# A nanobody on the helical face of a Gcp-like protein

The target, a Gcp-like domain-containing protein from Alphaproteobacteria: MKFLALDVSLSHLIMIYGDLNNLYYKKSVPLNKDRAGLMFSNLEHMLSELQINLASLDILFSSVGPGNFNGIRISLSLIKGLAISNNTRLAGISSLELLSRSFINKNNKNICTFIKASPGFYYMEIYNNLYTSLSTPKLINLKQGIKFPFPDTEIVFVGNDVKKLSKCIKFKGQKINIVSPTPESLYYLVKDKIINNEFMDASPQYLREVNASKPSLWKRKPIVS

The starting nanobody: QVKLEESGGGLVQAGRSLRLSCAASEHTFRNAITGWFRQAPGKERESVAVILPPDGFISYADSVKGRFTISRDNAKKTLYLQMNSLKPEDTAVYYCAALGISKKLKLSWGQGTQVTVSS

Computed backbone of the complex, before any changes:
Amino acid sequence: MKFLALDVSLSHLIMIYGDLNNLYYKKSVPLNKDRAGLMFSNLEHMLSELQINLASLDILFSSVGPGNFNGIRISLSLIKGLAISNNTRLAGISSLELLSRSFINKNNKNICTFIKASPGFYYMEIYNNLYTSLSTPKLINLKQGIKFPFPDTEIVFVGNDVKKLSKCIKFKGQKINIVSPTPESLYYLVKDKIINNEFMDASPQYLREVNASKPSLWKRKPIVS
Amino acid sequence: QVKLEESGGGLVQAGRSLRLSCAASEHTFRNAITGWFRQAPGKERESVAVILPPDGFISYADSVKGRFTISRDNAKKTLYLQMNSLKPEDTAVYYCAALGISKKLKLSWGQGTQVTVSS
């Protein structure tokens, strides 16, 4: 089983090509203002290095967010375009789950994962030590504070902006700041999803604010990268 | 084999407009990722504007946003770039490109059309 996977939801373009036994291509580059051009040039580089046959691809993966809206849309559109000729299977990847798996959890703690949204707002999800979600993903407003269902000794804070977040929320447990996942973390997550037959829709994930007075779908402009 | 041919380039004074066209030999733009790219002398190729399937989402380079408009006519198998308020820094060879219009994973590129903007 051969697959291609992309993540463009955070600070880097991550592109991998492999199967359950081997990672044949890996790339991680910082995003720039020309996300579409960056994606095209790195796709062209991969194709020049490898003789990939589209008909041999069994699954195409893309992160669905939450995160950089334009990056997510470009990545999803790329895999949809690649799938057309052979009706290749498409699957989504949670950006929160990807980031939650991007560190070594030595003490088997529960994981509270954060992705920076707009100023004062973070996407958040809580996982157990087996990476099973214990919550729904949510958009959190820092002005309203956050309570955790576990003692600080049983939670690790993981996120792409945890240094700044931790100045706004009192938390004495372990904190891990991860600017970007790695090609290897994406590869192992994708393998796990294939082995366990756990596929989410290849559609953008939009999150609403917790405790909002009325439901809203919102998007935010990229802040950096 | 898919062939892409650009036209509409030329020499133009700053502040003026040009419209580039890209004709495809086959009717495959409908579901393809398509766009305009440019390469100035001594620089790497950069994206100008891209249309992403299936939603038709359009991404513009910051340097052309508000001045350039990408569009396509699927019936005519043609991709367009309307370039308004041209600047000398827009001088480049402009290429159209498409992905997903053939059975193989391959970017298809036109041969390019020169746009020269004089001050």

The site is mostly helical, with a hydrophobic patch formed by target F40, L47, L54, L78 and L82. Initially, the binder's CDR1 meets target F40, L78 and I84, CDR3 covers much of the patch, and CDR2 lies along target R73 to K80, where binder D55 forms a salt bridge with R73.

All structures and binding effects here are model predictions, and experiments might show something different. Numbering is sequential along each chain, with no antibody scheme, and residues are the binder's unless marked as the target's. Each round is compared with the parent sequence, the best design so far.

## The CDR loops and the hydrophobic patch

What does P53V+L105N do in round 1?

Prediction: The pair is harmless, and the parent sequence stays. L105 rests against target L47, I52, L54 and L82, whereas asparagine only grazes L54. V53, like proline, makes little contact. The contacts do not explain why losing so much hydrophobic packing costs so little.

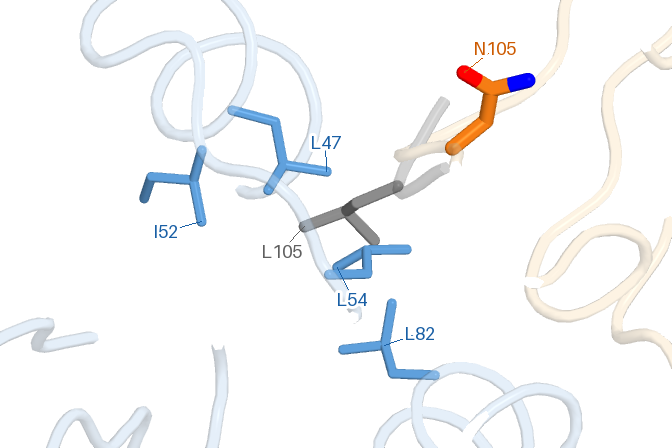
L105N beside target L47, I52, L54 and L82, with the old side chain gray, the new one orange and the target blue. Throughout, dashed lines are the polar contacts of just the one model drawn; some don't hold up in repeat predictions, and the text doesn't count them.

How does I33M+K103G fare in round 2?

Prediction: The modelled interface improves, and this becomes the parent sequence. Flexible M33 keeps isoleucine's contacts with target F40 and L78 and adds M39. K103 only skims the target, while G103 makes a backbone hydrogen bond to target N86. Either substitution could be responsible.

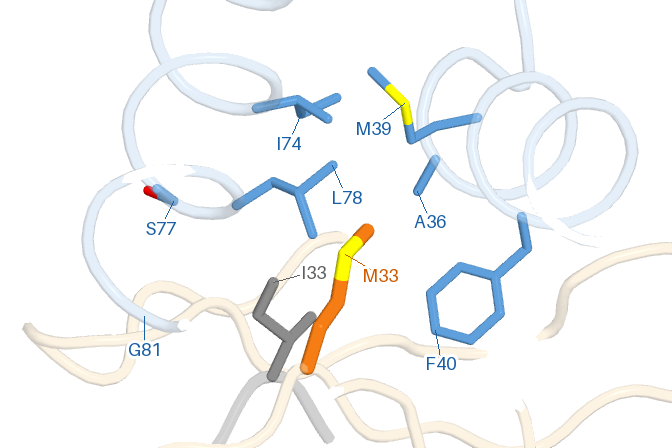
I33M with target M39, F40 and L78 among the surrounding residues.

Round 3 brings F57R+G103L. What follows?

Prediction: The effect is negative. F57 lies against target R73, but arginine hardly reaches it, perhaps because like charges repel. L103 loses glycine's hydrogen bond and finds no lasting contact.

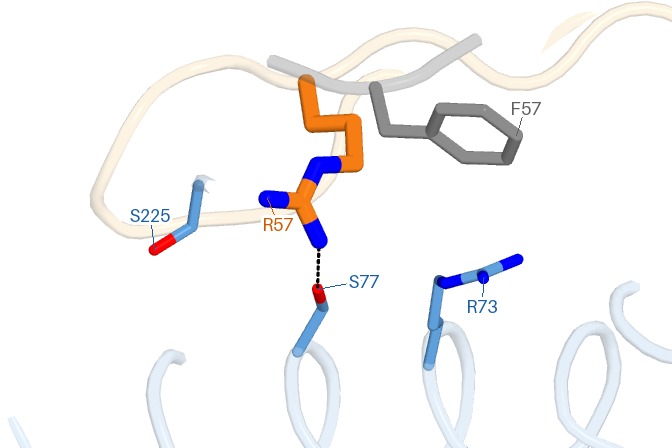
F57R near target R73 and S77.

What about L105W+L107N, both in CDR3, in round 4?

Prediction: The pair is very harmful, leaving no reliable binding pose. In the parent sequence, L105 sits on the patch and L107 meets target F40 and E44. Tryptophan may be too bulky, or asparagine too polar beside F40.

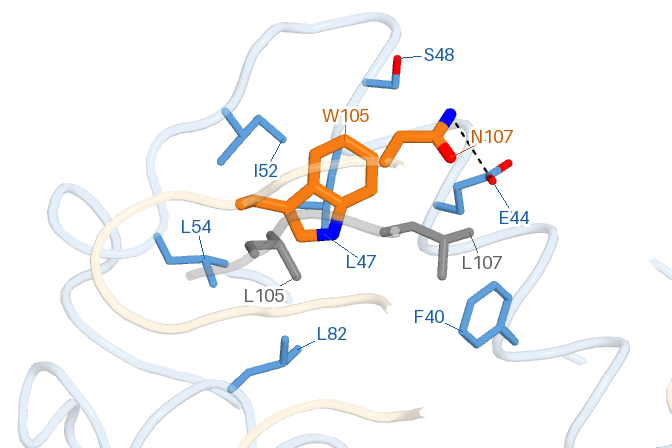
L105W+L107N near target F40, E44, L47, L54 and L82.

Where does L52Q+L107R lead in round 5?

Prediction: Binding is far worse, and again the pose is uncertain. Both leucines give way to polar side chains, L52 beside target I74 and S77, and L107 beside target F40 and E44. Position 107 is common to both rounds, which suggests that it needs to be hydrophobic.

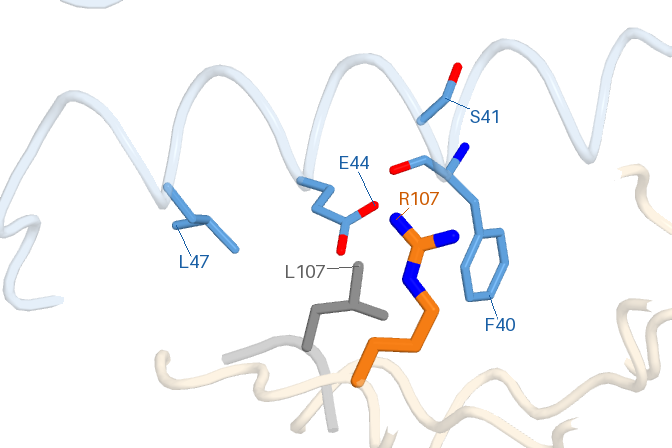
L107R, laid onto the parent's pose, near target F40, S41, E44 and L47.

## The CDR2 flank and the CDR3 tip

What happens with L52S+S102Y in round 6?

Prediction: The effect is neutral, so the parent sequence stays. Serine gives up leucine's contact with target I74, but F57 and S59 now meet that residue and may compensate. Neither serine nor tyrosine at 102 engages the target consistently.

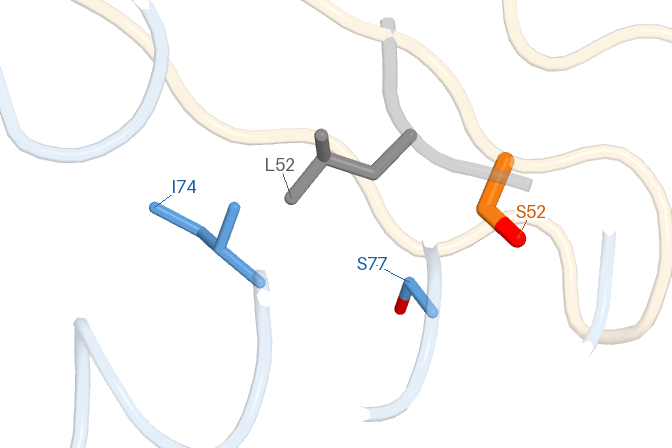
L52S beside target I74 and S77.

Round 7 tries N31D+D55E. How does the interface respond?

Prediction: It deteriorates. D31 still meets target I84, but puts a charge against a hydrophobic side chain. D55 only brushes target S77 in this parent sequence, and E55 loses even that. The hydrogen bond from G103 to target N86 also disappears, which may contribute.

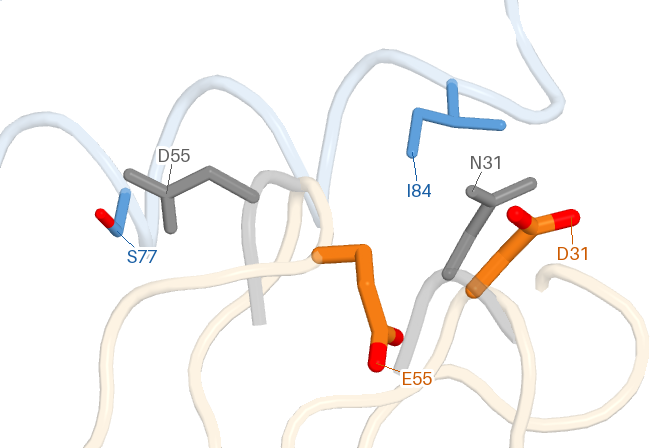
N31D+D55E with target S77 and I84.

What comes of S102N+L107I in round 8?

Prediction: The effect is positive, and both substitutions enter the parent sequence. N102 lightly touches target S85, and I107 keeps leucine's contacts with target F40 and E44. L99 gains target F40, while L105 trades target I52 for L43. Isoleucine's branching may settle CDR3 on the patch, though its effect is not isolated.

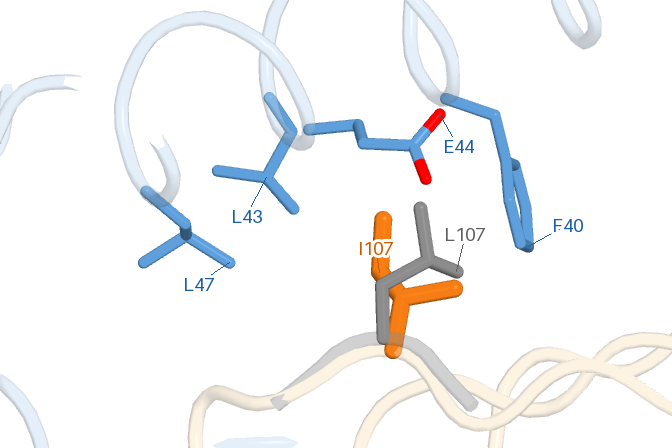
L107I beside target F40, L43, E44 and L47.

And N102L+K104R in round 9?

Prediction: This design binds worse. L102 loses the light contact with target S85, residue 104 shifts its glancing contact from target L82 to L54, and M33 leaves target L78. These small changes offer no clear cause.

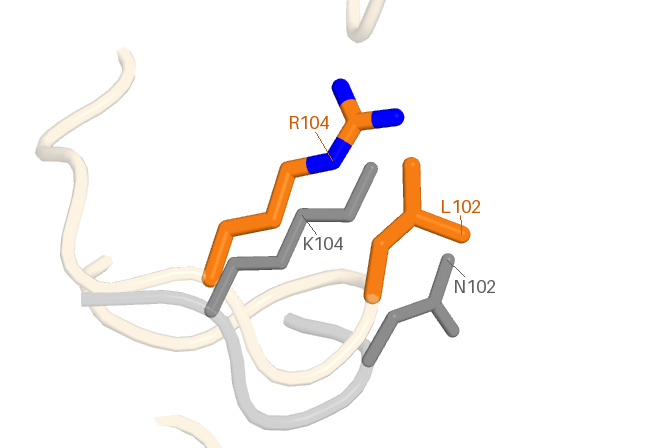
N102L+K104R, with no target residue close enough to be drawn.

What does A32V+F57I do in round 10?

Prediction: The modelled interface deteriorates sharply. Residue 32 makes no lasting target contact in either form. I57 only grazes target R73 and S77, and P53 loses its backbone hydrogen bond to S77. A flat aromatic ring may suit the arginine better than a branched chain, although V32 could also disturb CDR1.

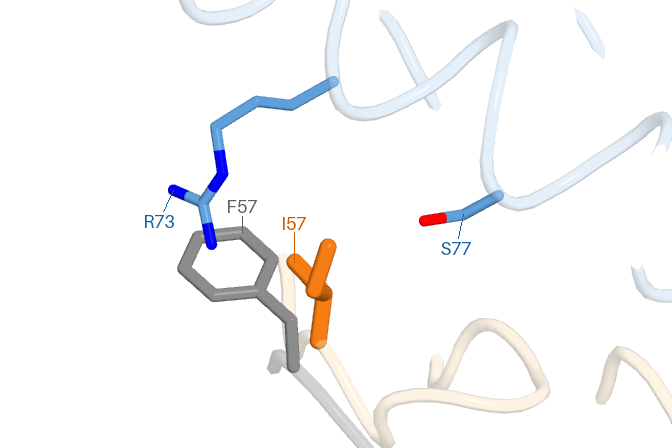
F57I near target R73 and S77.

## Along the helix from target N70 to I84, and across to CDR3

Round 11 makes two CDR2 substitutions, P54V+S59M. What is their effect?

Prediction: Binding is far better, and this is the new parent sequence. V54 meets target K80 as proline does. S59 has no regular partner, but the longer, nonpolar M59 reaches target N70 and I74. That added surface is a plausible cause, though replacing proline may also relax the loop.

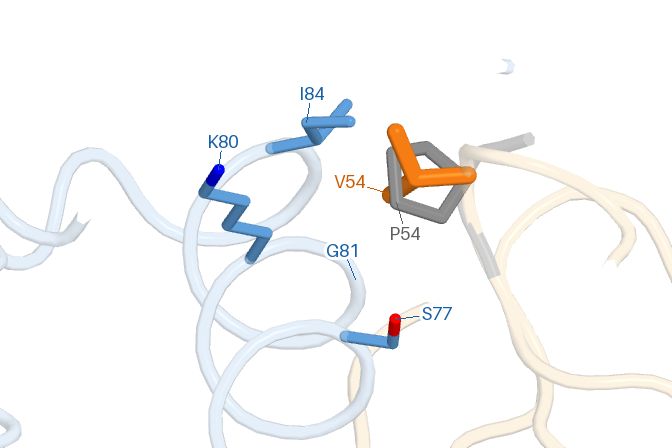
P54V near target S77, K80, G81 and I84.

What about K104R+K106S in round 12?

Prediction: Binding is essentially unchanged, and the parent sequence is kept. Before and after, residue 104 only skims the edge of the patch and residue 106 brushes target L47, so probably little depends on either lysine.

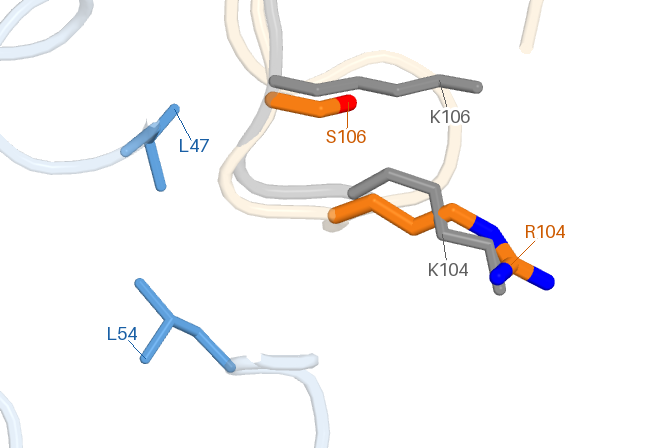
K104R+K106S near target L47 and L54.

How does F57I+I107Y fare in round 13?

Prediction: The effect is strongly negative. I57 still meets target R73, but L52 loses contact with that arginine and the D55 salt bridge to it breaks. Y107 keeps target F40 and E44 but loses L43. F57I also appears in round 10, which casts suspicion on it without clearing tyrosine.

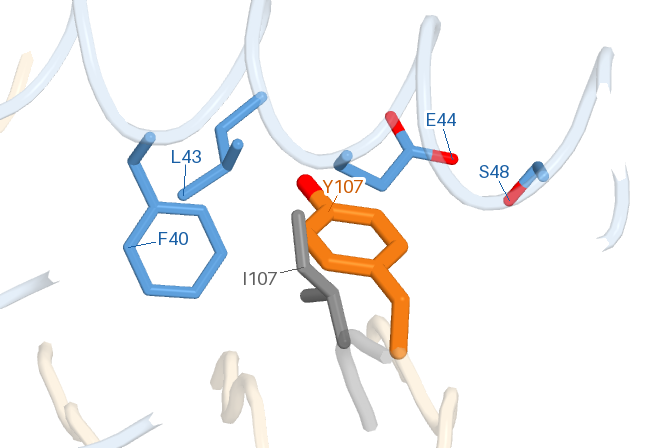
I107Y beside target F40, L43, E44 and S48.

Round 14 tests L52V+M59S. What results?

Prediction: The pair is very harmful. V52 keeps target I74 and S77 but loses R73. S59 gives up target N70 and I74 for a hydrogen bond to target D34. Since round 6 tolerates a smaller residue at 52, losing methionine is the likelier cause.

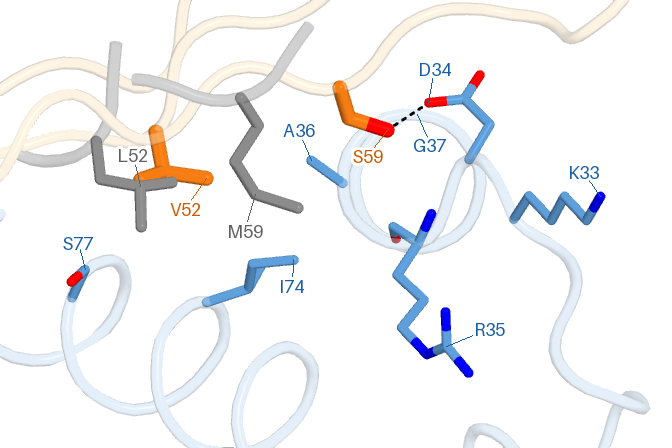
L52V+M59S near target D34, I74 and S77.

What happens with P53F+K104R in round 15?

Prediction: The design binds worse. P53 rests on target S77, whereas F53 reaches target I84, and N31 loses its contact there. R104 remains peripheral and is tolerated in round 12, so the bulky ring is the likelier cause.

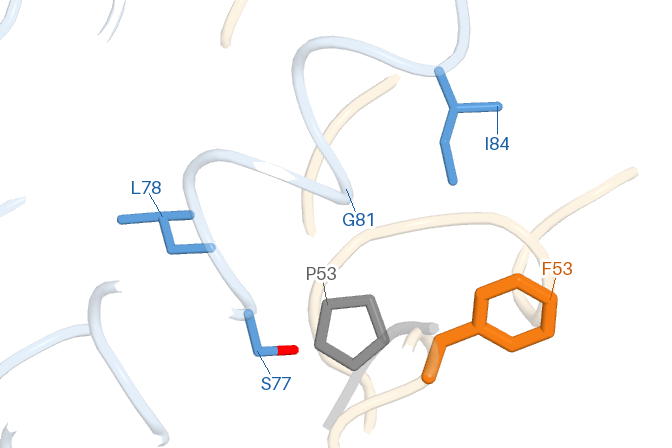
P53F near target S77, L78, G81 and I84.

## The whole interface

The best design comes from round 11, carries I33M+P54V+S59M+S102N+K103G+L107I, and is predicted to bind far better than the start, with a confidently modelled interface.

Its sequence: QVKLEESGGGLVQAGRSLRLSCAASEHTFRNAMTGWFRQAPGKERESVAVILPVDGFIMYADSVKGRFTISRDNAKKTLYLQMNSLKPEDTAVYYCAALGINGKLKISWGQGTQVTVSS

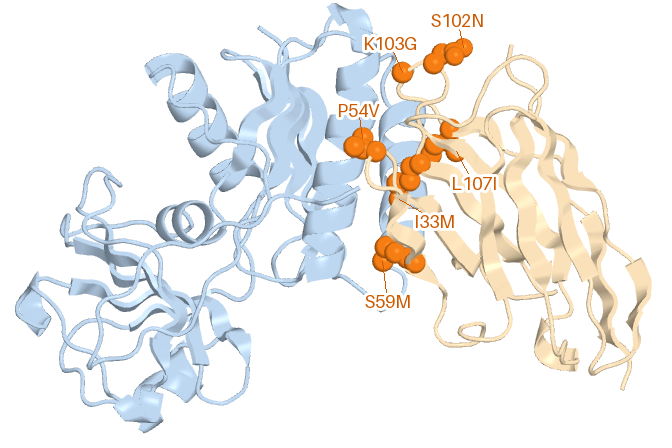
The final complex, with the target pale blue, the binder pale orange and the side chains that differ from the start as orange spheres.

The predictions favor hydrophobic cover over target F40, supplied by M33, F37, L99 and I107, with leucine or isoleucine at 107. Along the CDR2 flank, they favor an aromatic ring at 57 against target R73 and a long nonpolar side chain at 59 reaching target N70 and I74. Polar contacts frame this core: S47 with target D34, R45 and W109 with target E44, D55 with target R73, and the G103 backbone with target N86.

Positions 104 and 106 appear more permissive. The predictions disfavor designs with a polar residue or tyrosine at 107, arginine or isoleucine at 57, serine in place of M59, or a bulky ring at 53. Because every round pairs two substitutions, each of these preferences remains an inference.